# Reading a nanobody interface with Mimivirus thioredoxin-like protein R548

The target, thioredoxin-like protein R548 from Mimivirus (possibly a single domain of it): MSKDSVETNTIINTIDNTNDNTTNITKKNSVEEIITLNDFSTALGDESKGLVIIDFFTTWCGPCKRIAPDYIRMAEKYPTVSFYKINAENENLANIVAACEIVSLPTFCFFKAGKYIGRFVNADPVGLEKSIVESSQ

The starting binder, a nanobody of 117 residues: EVQLVESGGGLVQPGGSLTLSCAASGFMFSSVISAWYRQAPGKKRELVAFIDSSGFAFYMDSVKGRFTISRDNAKNSVYLQMNSLRAEDTAVYYCAAERPNTPELSWGQGTLVTVSS

In silico complex, binder last:
Amino acid sequence: MSKDSVETNTIINTIDNTNDNTTNITKKNSVEEIITLNDFSTALGDESKGLVIIDFFTTWCGPCKRIAPDYIRMAEKYPTVSFYKINAENENLANIVAACEIVSLPTFCFFKAGKYIGRFVNADPVGLEKSIVESSQ
Amino acid sequence: EVQLVESGGGLVQPGGSLTLSCAASGFMFSSVISAWYRQAPGKKRELVAFIDSSGFAFYMDSVKGRFTISRDNAKNSVYLQMNSLRAEDTAVYYCAAERPNTPELSWGQGTLVTVSS
């Protein structure tokens, strides 16, 4: 499967050489879940990354579930943007959730070079995508 | 066997400074994330700051600008420089480490910081 968020043909040849040559995939441009402090540090600590987005969600949050497919599509569409999610009820990350001042779900926090630059609140895919494009520049 | 030993706590006046130290043994310090937590009386233990193996540091807003976390891999140590101390900084401070591929933190026994008002 060769759909990407920007250019289809360039990435297919690289992915086609996985250890299972017949297995199709697009794993590098997907949403990754942060579960530990190490995951959080890896997500934010690489200054070579462009925009980093963290979706704060819970498994019971209806609006979070509704926007999740759109978030996945956006990750594929914008391969220079790093897409993450954090379960706001993950006790290992409770202090991180508190530090980000998460008061409603979903909340999408935006970072560049390890620094917080803003957020988008609401399960509005059009608004979220606009914010991603504006923050990527 | 992982051991973390804090030192440097004590009694200090508001506006004063302290440096906490955490010495690590029993694991490869250069590959772990190190953190300081604190627990004030009657409160839950809370993150203060962490620093990863590359030197990326993260601070809670309540301490940003006043506290600095640092690490010295040659000495297997992590430090917390605390400046402009306030009464609300009074707590037992714990050093913690998160090893790769494990969600559980290793903890020190804590060092008490008292900021008298």

The site spans two stretches of the target, I35 to G45 and N92 to A99, each partly loop and partly helix. Numbering runs sequentially along each chain and follows no antibody scheme. Target residues are always marked as such, and all others belong to the binder.

At the start, I33 in the nanobody's CDR1 loop and E98 in CDR3 sit by target L37. CDR2 presents F50, D52, F56 and F58 to the surface around target F40 and S41, while framework residues L47 and M60 meet target N95 and A99, respectively.

Every structure and effect described here is computed by a predictive model rather than measured. Each variant is built from, and compared with, the best design up to that point, called the working design.

## I33V

I33 rests against target L37. Is predicted binding better after I33V, or not?

Better, yes, and this variant becomes the working design. The binder shifts its pose, and V33 touches target N38 as well as L37. Valine is branched and hydrophobic like isoleucine but one carbon smaller, which may let the binder settle more comfortably against the helix.

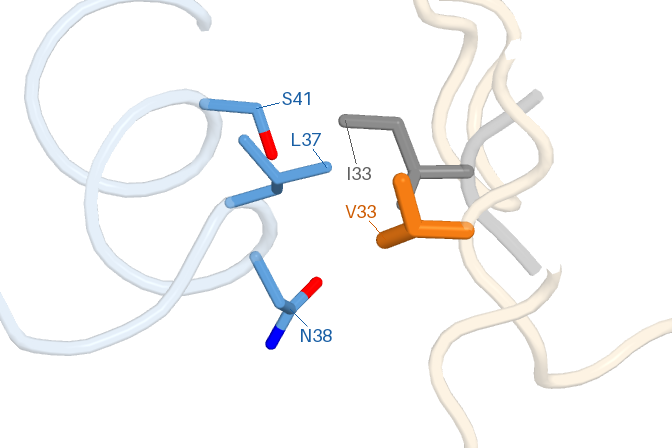
The I33V swap beside target L37, N38 and S41, with the old side chain in gray, the new one in orange and target residues in blue. In every panel, a dashed line is a polar contact in that particular model; only those that persist from model to model count as bonds in the text.

## E98N

E98 lies against target T36 and L37 and hydrogen-bonds to target T36 and the backbone of target L37 and N38. Could you help me understand the effect of E98N on how well the binder recognises the target?

Predicted recognition suffers badly, so E98 stays. The model cannot place this variant reliably. Backbone NH groups near the start of a helix are good partners for a carboxylate, and the shorter, neutral asparagine probably cannot serve them as glutamate does.

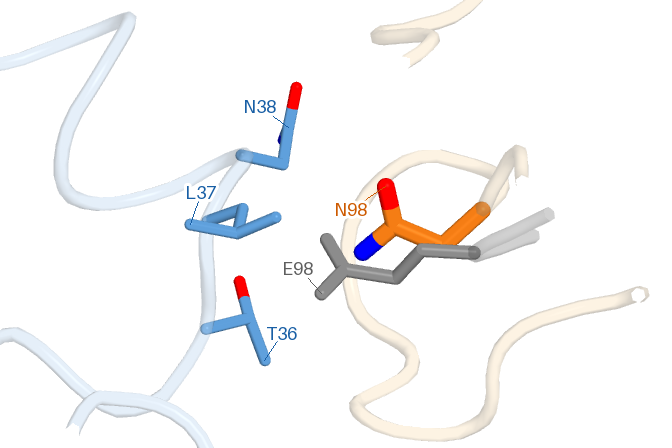
E98N with target T36, L37 and N38.

## E98L

True or false: E98L, which replaces the glutamate bonded to target T36, L37 and N38, strengthens predicted binding.

False; modelled binding gets much weaker, and the swap is dropped. No dependable pose emerges. Leucine might seem a natural neighbour for target L37, but its side chain forms no hydrogen bonds, which suggests that hydrophobic contact alone is not enough here.

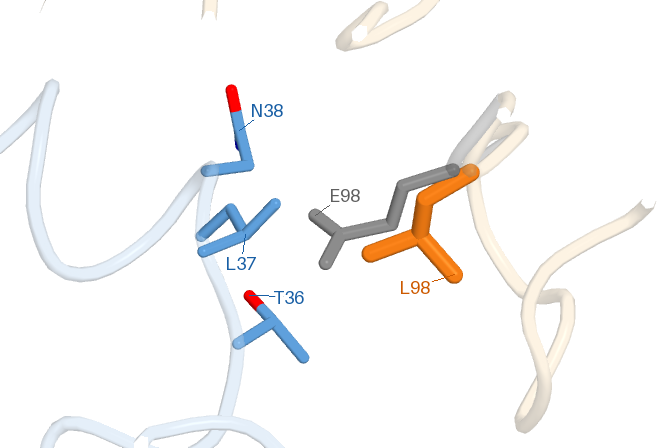
E98L laid onto the earlier design's pose, near target T36, L37 and N38.

## V33Y + F58L + E98K

V33 touches target L37 and N38, F58 leans on target F40 and I96, and E98 bonds to target T36 through N38. Is binding expected to be better after V33Y + F58L + E98K, or not?

Not. It is predicted to be far worse, and the working design stands. The pose is too uncertain for contacts to be read. Reversing the charge at 98 could be enough, given the earlier swaps there, although a bulkier residue at 33 or a smaller one at 58 may contribute.

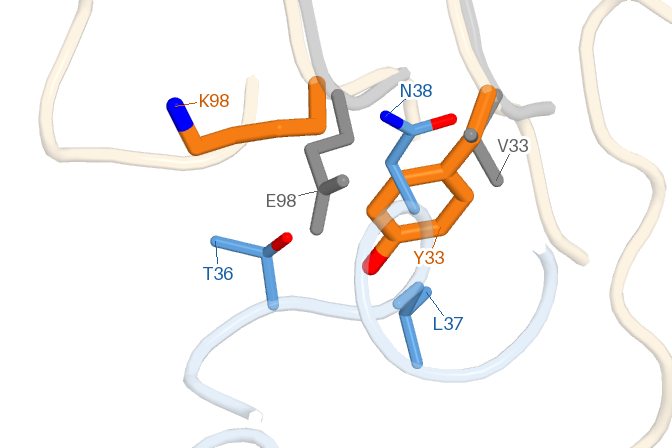
E98K and V33Y laid onto the earlier design's pose, with target T36, L37 and N38.

## S34M + D52N + P103I

S34 has no lasting target contact, D52 touches and hydrogen-bonds to target S41, and P103 in CDR3 grazes target T36 and N92. How does S34M + D52N + P103I affect recognition of the target?

Predicted recognition looks essentially the same, so the variant is not kept. M34 makes no steady contact, N52 preserves the contact and bond with target S41, and I103 gains a backbone hydrogen bond with target N92. Position 52 may need hydrogen bonding more than charge, though combined swaps can mask one another.

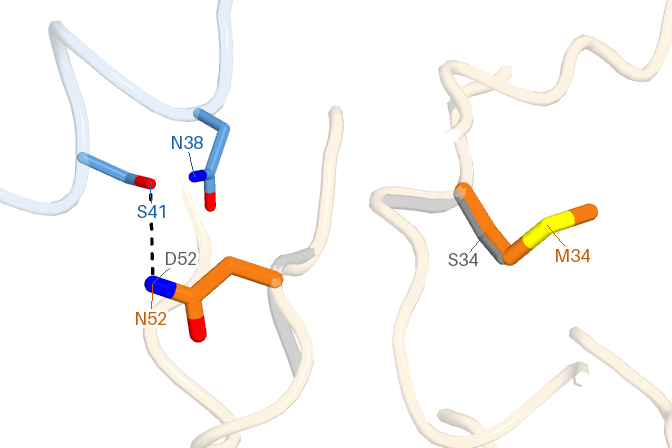
D52N and S34M, shown with target N38 and S41.

## P103L

P103 only brushes target T36 and N92. True or false: P103L strengthens modelled binding.

False; predicted binding is essentially unchanged, and proline stays. Like isoleucine, L103 forms a backbone hydrogen bond with target N92. Replacing proline frees a backbone NH but also loosens the loop, so the two effects may cancel.

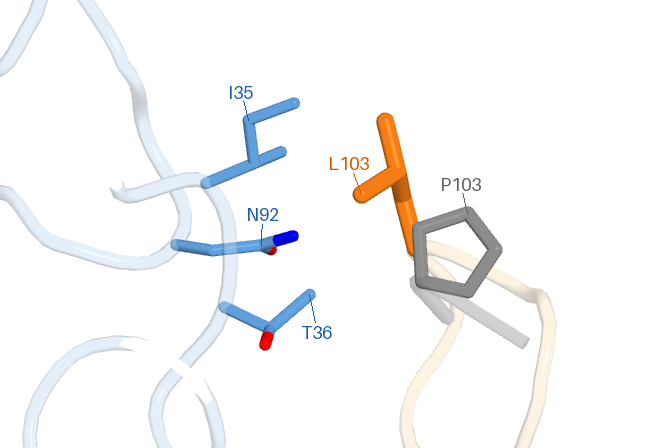
P103L near target I35, T36 and N92, with the old binder laid onto the new pose.

## V33Q + F56W + E98D

V33 meets target L37 and N38, F56 covers target S41, L44 and G45, and E98 bonds to target T36 through N38. Is predicted binding better after V33Q + F56W + E98D, or not?

Not. It comes out much worse, with no trustworthy pose, and the variant is set aside. Aspartate keeps the negative charge but is one carbon shorter, so it may fail to reach the target backbone. The accompanying swaps prevent a clean test of that idea.

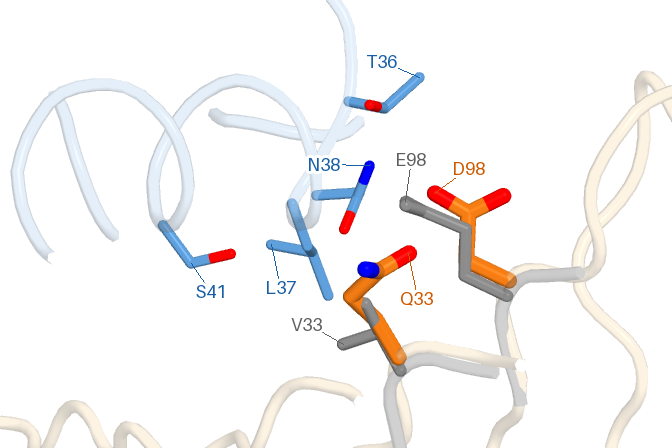
E98D and V33Q laid onto the earlier design's pose, beside target T36, L37, N38 and S41.

## E98F + P103N

E98 hydrogen-bonds to target T36, L37 and N38, while P103 skims target T36 and N92. What does E98F + P103N do to recognition?

Recognition suffers severely in the prediction, and neither swap is kept. The model finds no convincing placement. Since other replacements at 103 are tolerated, the likelier cause is the large nonpolar ring that replaces the carboxylate at 98.

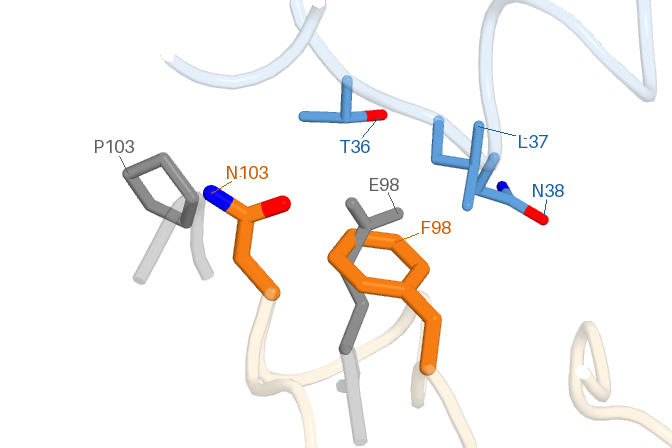
E98F and P103N with target T36, L37 and N38.

## M28T

M28 sits in CDR1 without a steady target contact. True or false: M28T strengthens predicted binding.

False; computed binding is about the same, and the working design does not change. T28 has no regular partner on the target either, which probably explains why the swap matters so little.

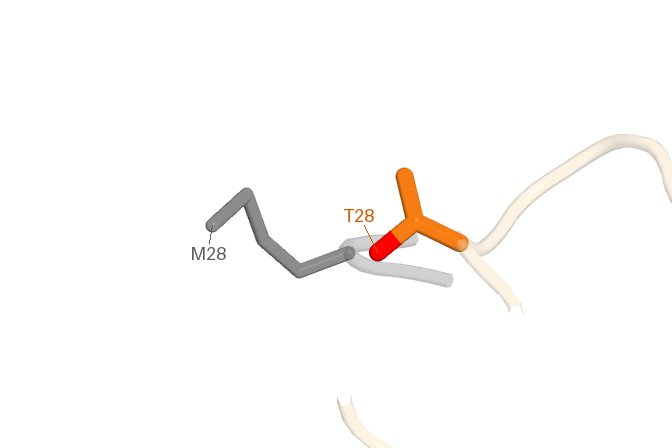
M28T, with no target residue close enough to be drawn.

## F50Q + D52L + P103R

F50 nestles against target L37, F40 and S41, D52 bonds to target S41, and P103 lightly touches target T36 and N92. Is modelled binding better after F50Q + D52L + P103R, or not?

Not. The prediction is far worse, and the variant is discarded. There is no reliable pose to inspect. Plausibly, glutamine puts a polar group on a hydrophobic patch while leucine removes a hydrogen-bond partner, but no single swap can be blamed.

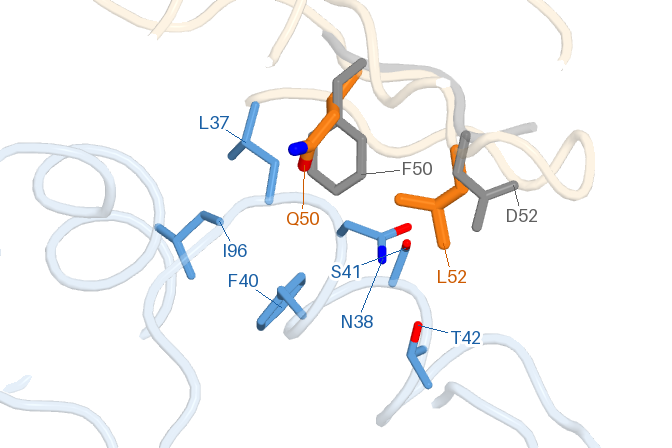
F50Q and D52L laid onto the earlier design's pose, among target residues including L37, F40, S41 and I96.

## F56Y

F56 lies across target S41, L44 and G45. Can you explain how F56Y affects recognition of the target?

Predicted recognition hardly changes, so F56 remains. Y56 still touches target S41 and G45, though no longer target L44. Glycine leaves room for a flat ring to lie close to a helix, and either ring seems able to use it.

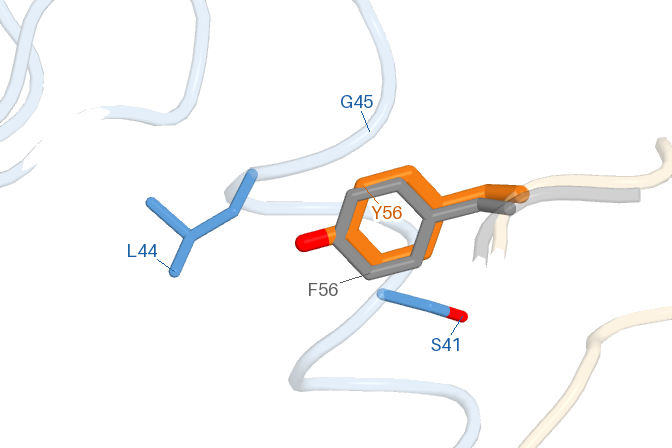
F56Y beside target S41, L44 and G45.

## M28T + V32Y + S34M

M28, V32 and S34 all belong to CDR1, and none touches the target consistently. True or false: M28T + V32Y + S34M strengthens predicted binding.

True, modelled binding improves, and all three swaps enter the working design. The new residues also lack steady target contacts, but P103 now rests against target T36. An indirect effect on loop shape is possible, although the contacts do not establish one. M28T alone is neutral, and S34M appears in a neutral variant, yet V32Y is not tested alone, so the credit belongs to the combination.

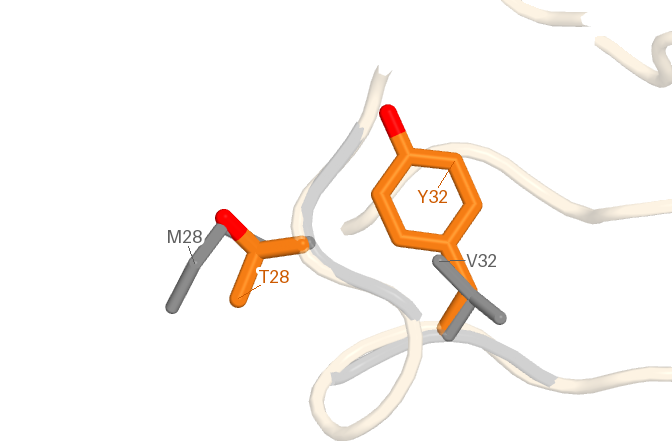
M28T and V32Y, with the old binder laid onto the new pose and no target residue near enough to be drawn.

## Y59T + T102S

Y59 in CDR2 has no stable target contact, and T102 in CDR3 just grazes target T36. Is predicted binding better after Y59T + T102S, or not?

Better, yes, and both swaps are carried forward. T59 still has no stable contact, and S102 only brushes target T36. The contacts do not explain this gain or show which swap matters.

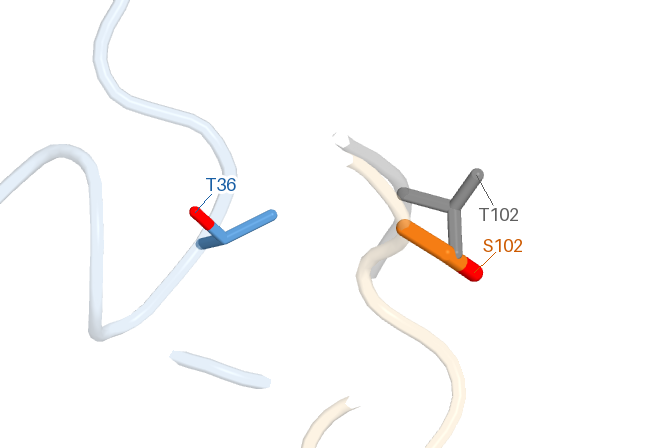
T102S near target T36.

## F56R + F58M + P103L

In the current working design, F56 lies on target S41 and G45, F58 on target F40, and P103 on target I35 and T36. How well does the binder recognise the target after F56R + F58M + P103L?

Predicted recognition suffers, so the working design stays. R56 touches target G45 and bonds to its backbone, M58 still meets target F40, and L103 touches target I35 and makes a backbone hydrogen bond with target N92. However, the pose shifts and F50 loses contact with target F40. The new bonds apparently do not make up for the disturbed aromatic packing.

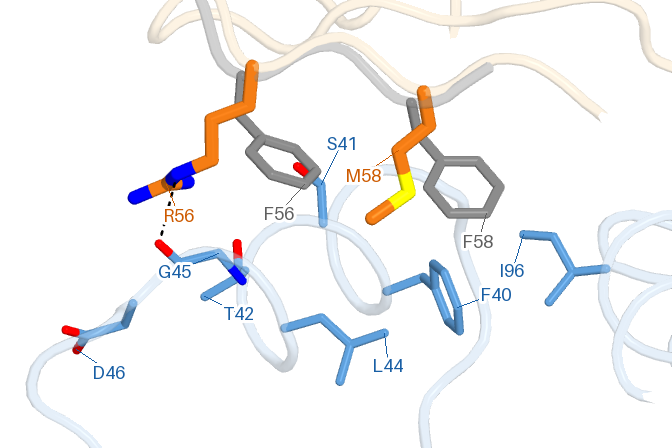
F56R and F58M among target residues including F40, S41, G45 and I96.

## V33I + D52S + E98A

V33 contacts target L37 and N38, and D52 bonds to target S41. E98 touches target T36 and L37 and bonds to the backbone of target L37 and N38. True or false: V33I + D52S + E98A strengthens computed binding.

False; predicted binding is much weaker, and the variant is dropped. Its placement is unreliable. Alanine cannot supply the glutamate's hydrogen bonds, V33I undoes an earlier gain, and serine may be too short at 52. Their separate shares are unknown.

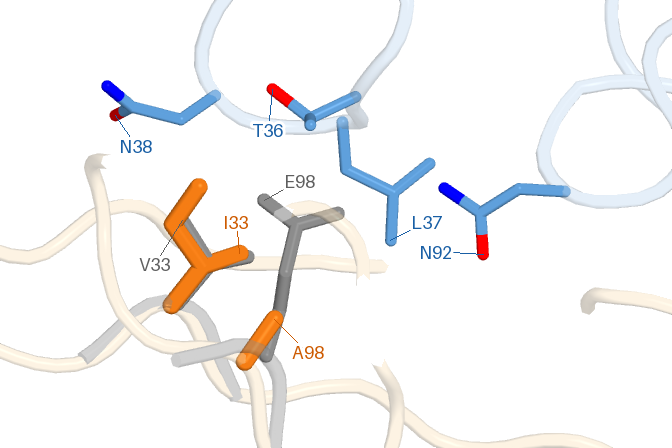
E98A and V33I laid onto the earlier design's pose, with target T36, L37, N38 and N92.

## F50W + D52S + F56T

F50 sits against target L37, F40 and S41, D52 bonds to target S41, and F56 covers target S41 and G45. Is binding expected to be better after F50W + D52S + F56T, or not?

Not. It is predicted to be far worse, and none of the swaps is kept. W50 touches target L37, F40 and I96 and hydrogen-bonds to target S41, but S52 and T56 make no steady contact. F58 trades target F40 for target S41, L47 picks up target L37, and P103 loses target T36. The larger ring may rearrange its neighbours while the two smaller residues leave gaps along the helix.

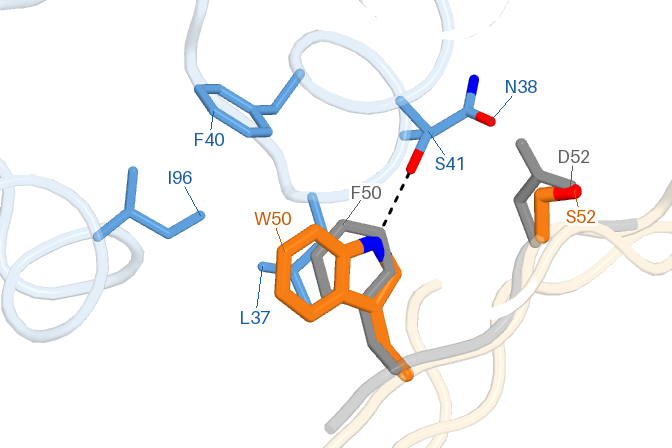
F50W and D52S with target L37, N38, F40, S41 and I96.

## E98F

E98 rests on target T36 and L37 and bonds to the backbone of target L37 and N38. What effect does E98F alone have on recognition?

Modelled recognition suffers greatly, so glutamate stays. No credible pose is found. This swap is damaging even without P103N and in an improved design, probably because the bulky ring cannot offer the target backbone the same hydrogen bonds.

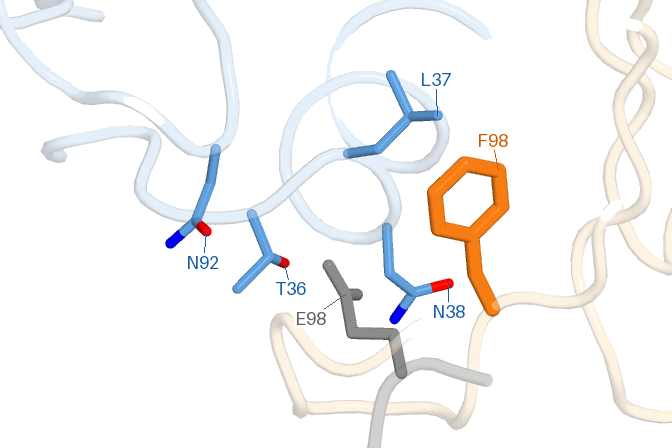
E98F beside target T36, L37, N38 and N92.

## The resulting design

The best design overall carries M28T + V32Y + I33V + S34M + Y59T + T102S. It ranks far above the start in predicted binding, and its modelled interface is moderately confident.

Its sequence: EVQLVESGGGLVQPGGSLTLSCAASGFTFSSYVMAWYRQAPGKKRELVAFIDSSGFAFTMDSVKGRFTISRDNAKNSVYLQMNSLRAEDTAVYYCAAERPNSPELSWGQGTLVTVSS

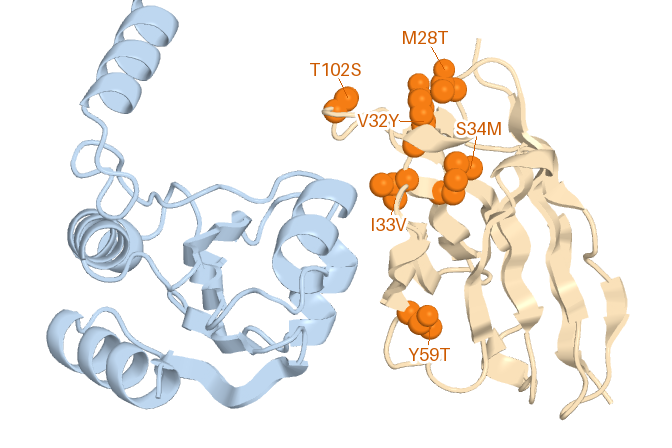
The whole final complex, with the target in pale blue, the binder in pale orange and side chains that differ from the start as orange spheres.

## What this target wants from a binder

The predictions most clearly favour glutamate at 98, where it reaches the backbone of target L37 and N38. Asparagine, leucine and phenylalanine each cause a large predicted loss alone, and variants containing lysine, aspartate or alanine also fare very poorly. Nearby, valine is preferred to isoleucine at 33, against the same target residues.

Along the helix, the predictions favour an aromatic CDR2: F50 on target L37, F40 and S41, phenylalanine or tyrosine at 56 over target S41 and G45, and F58 on target F40. Position 52 appears to suit a hydrogen-bond partner for target S41, either aspartate or asparagine. Most of this evidence comes from combined swaps. Framework L47 and M60 complete the interface around target N95, but their preferences are untested.

P103 ends up against target I35 and T36, and exchanging it for a residue that bonds to target N92 brings no predicted gain. Positions with little or no contact still deserve attention, since both M28T + V32Y + S34M and Y59T + T102S improve predicted binding as groups. The changes to avoid, on these predictions, are replacing E98 and stripping several aromatic or hydrogen-bonding contacts from CDR2 at once.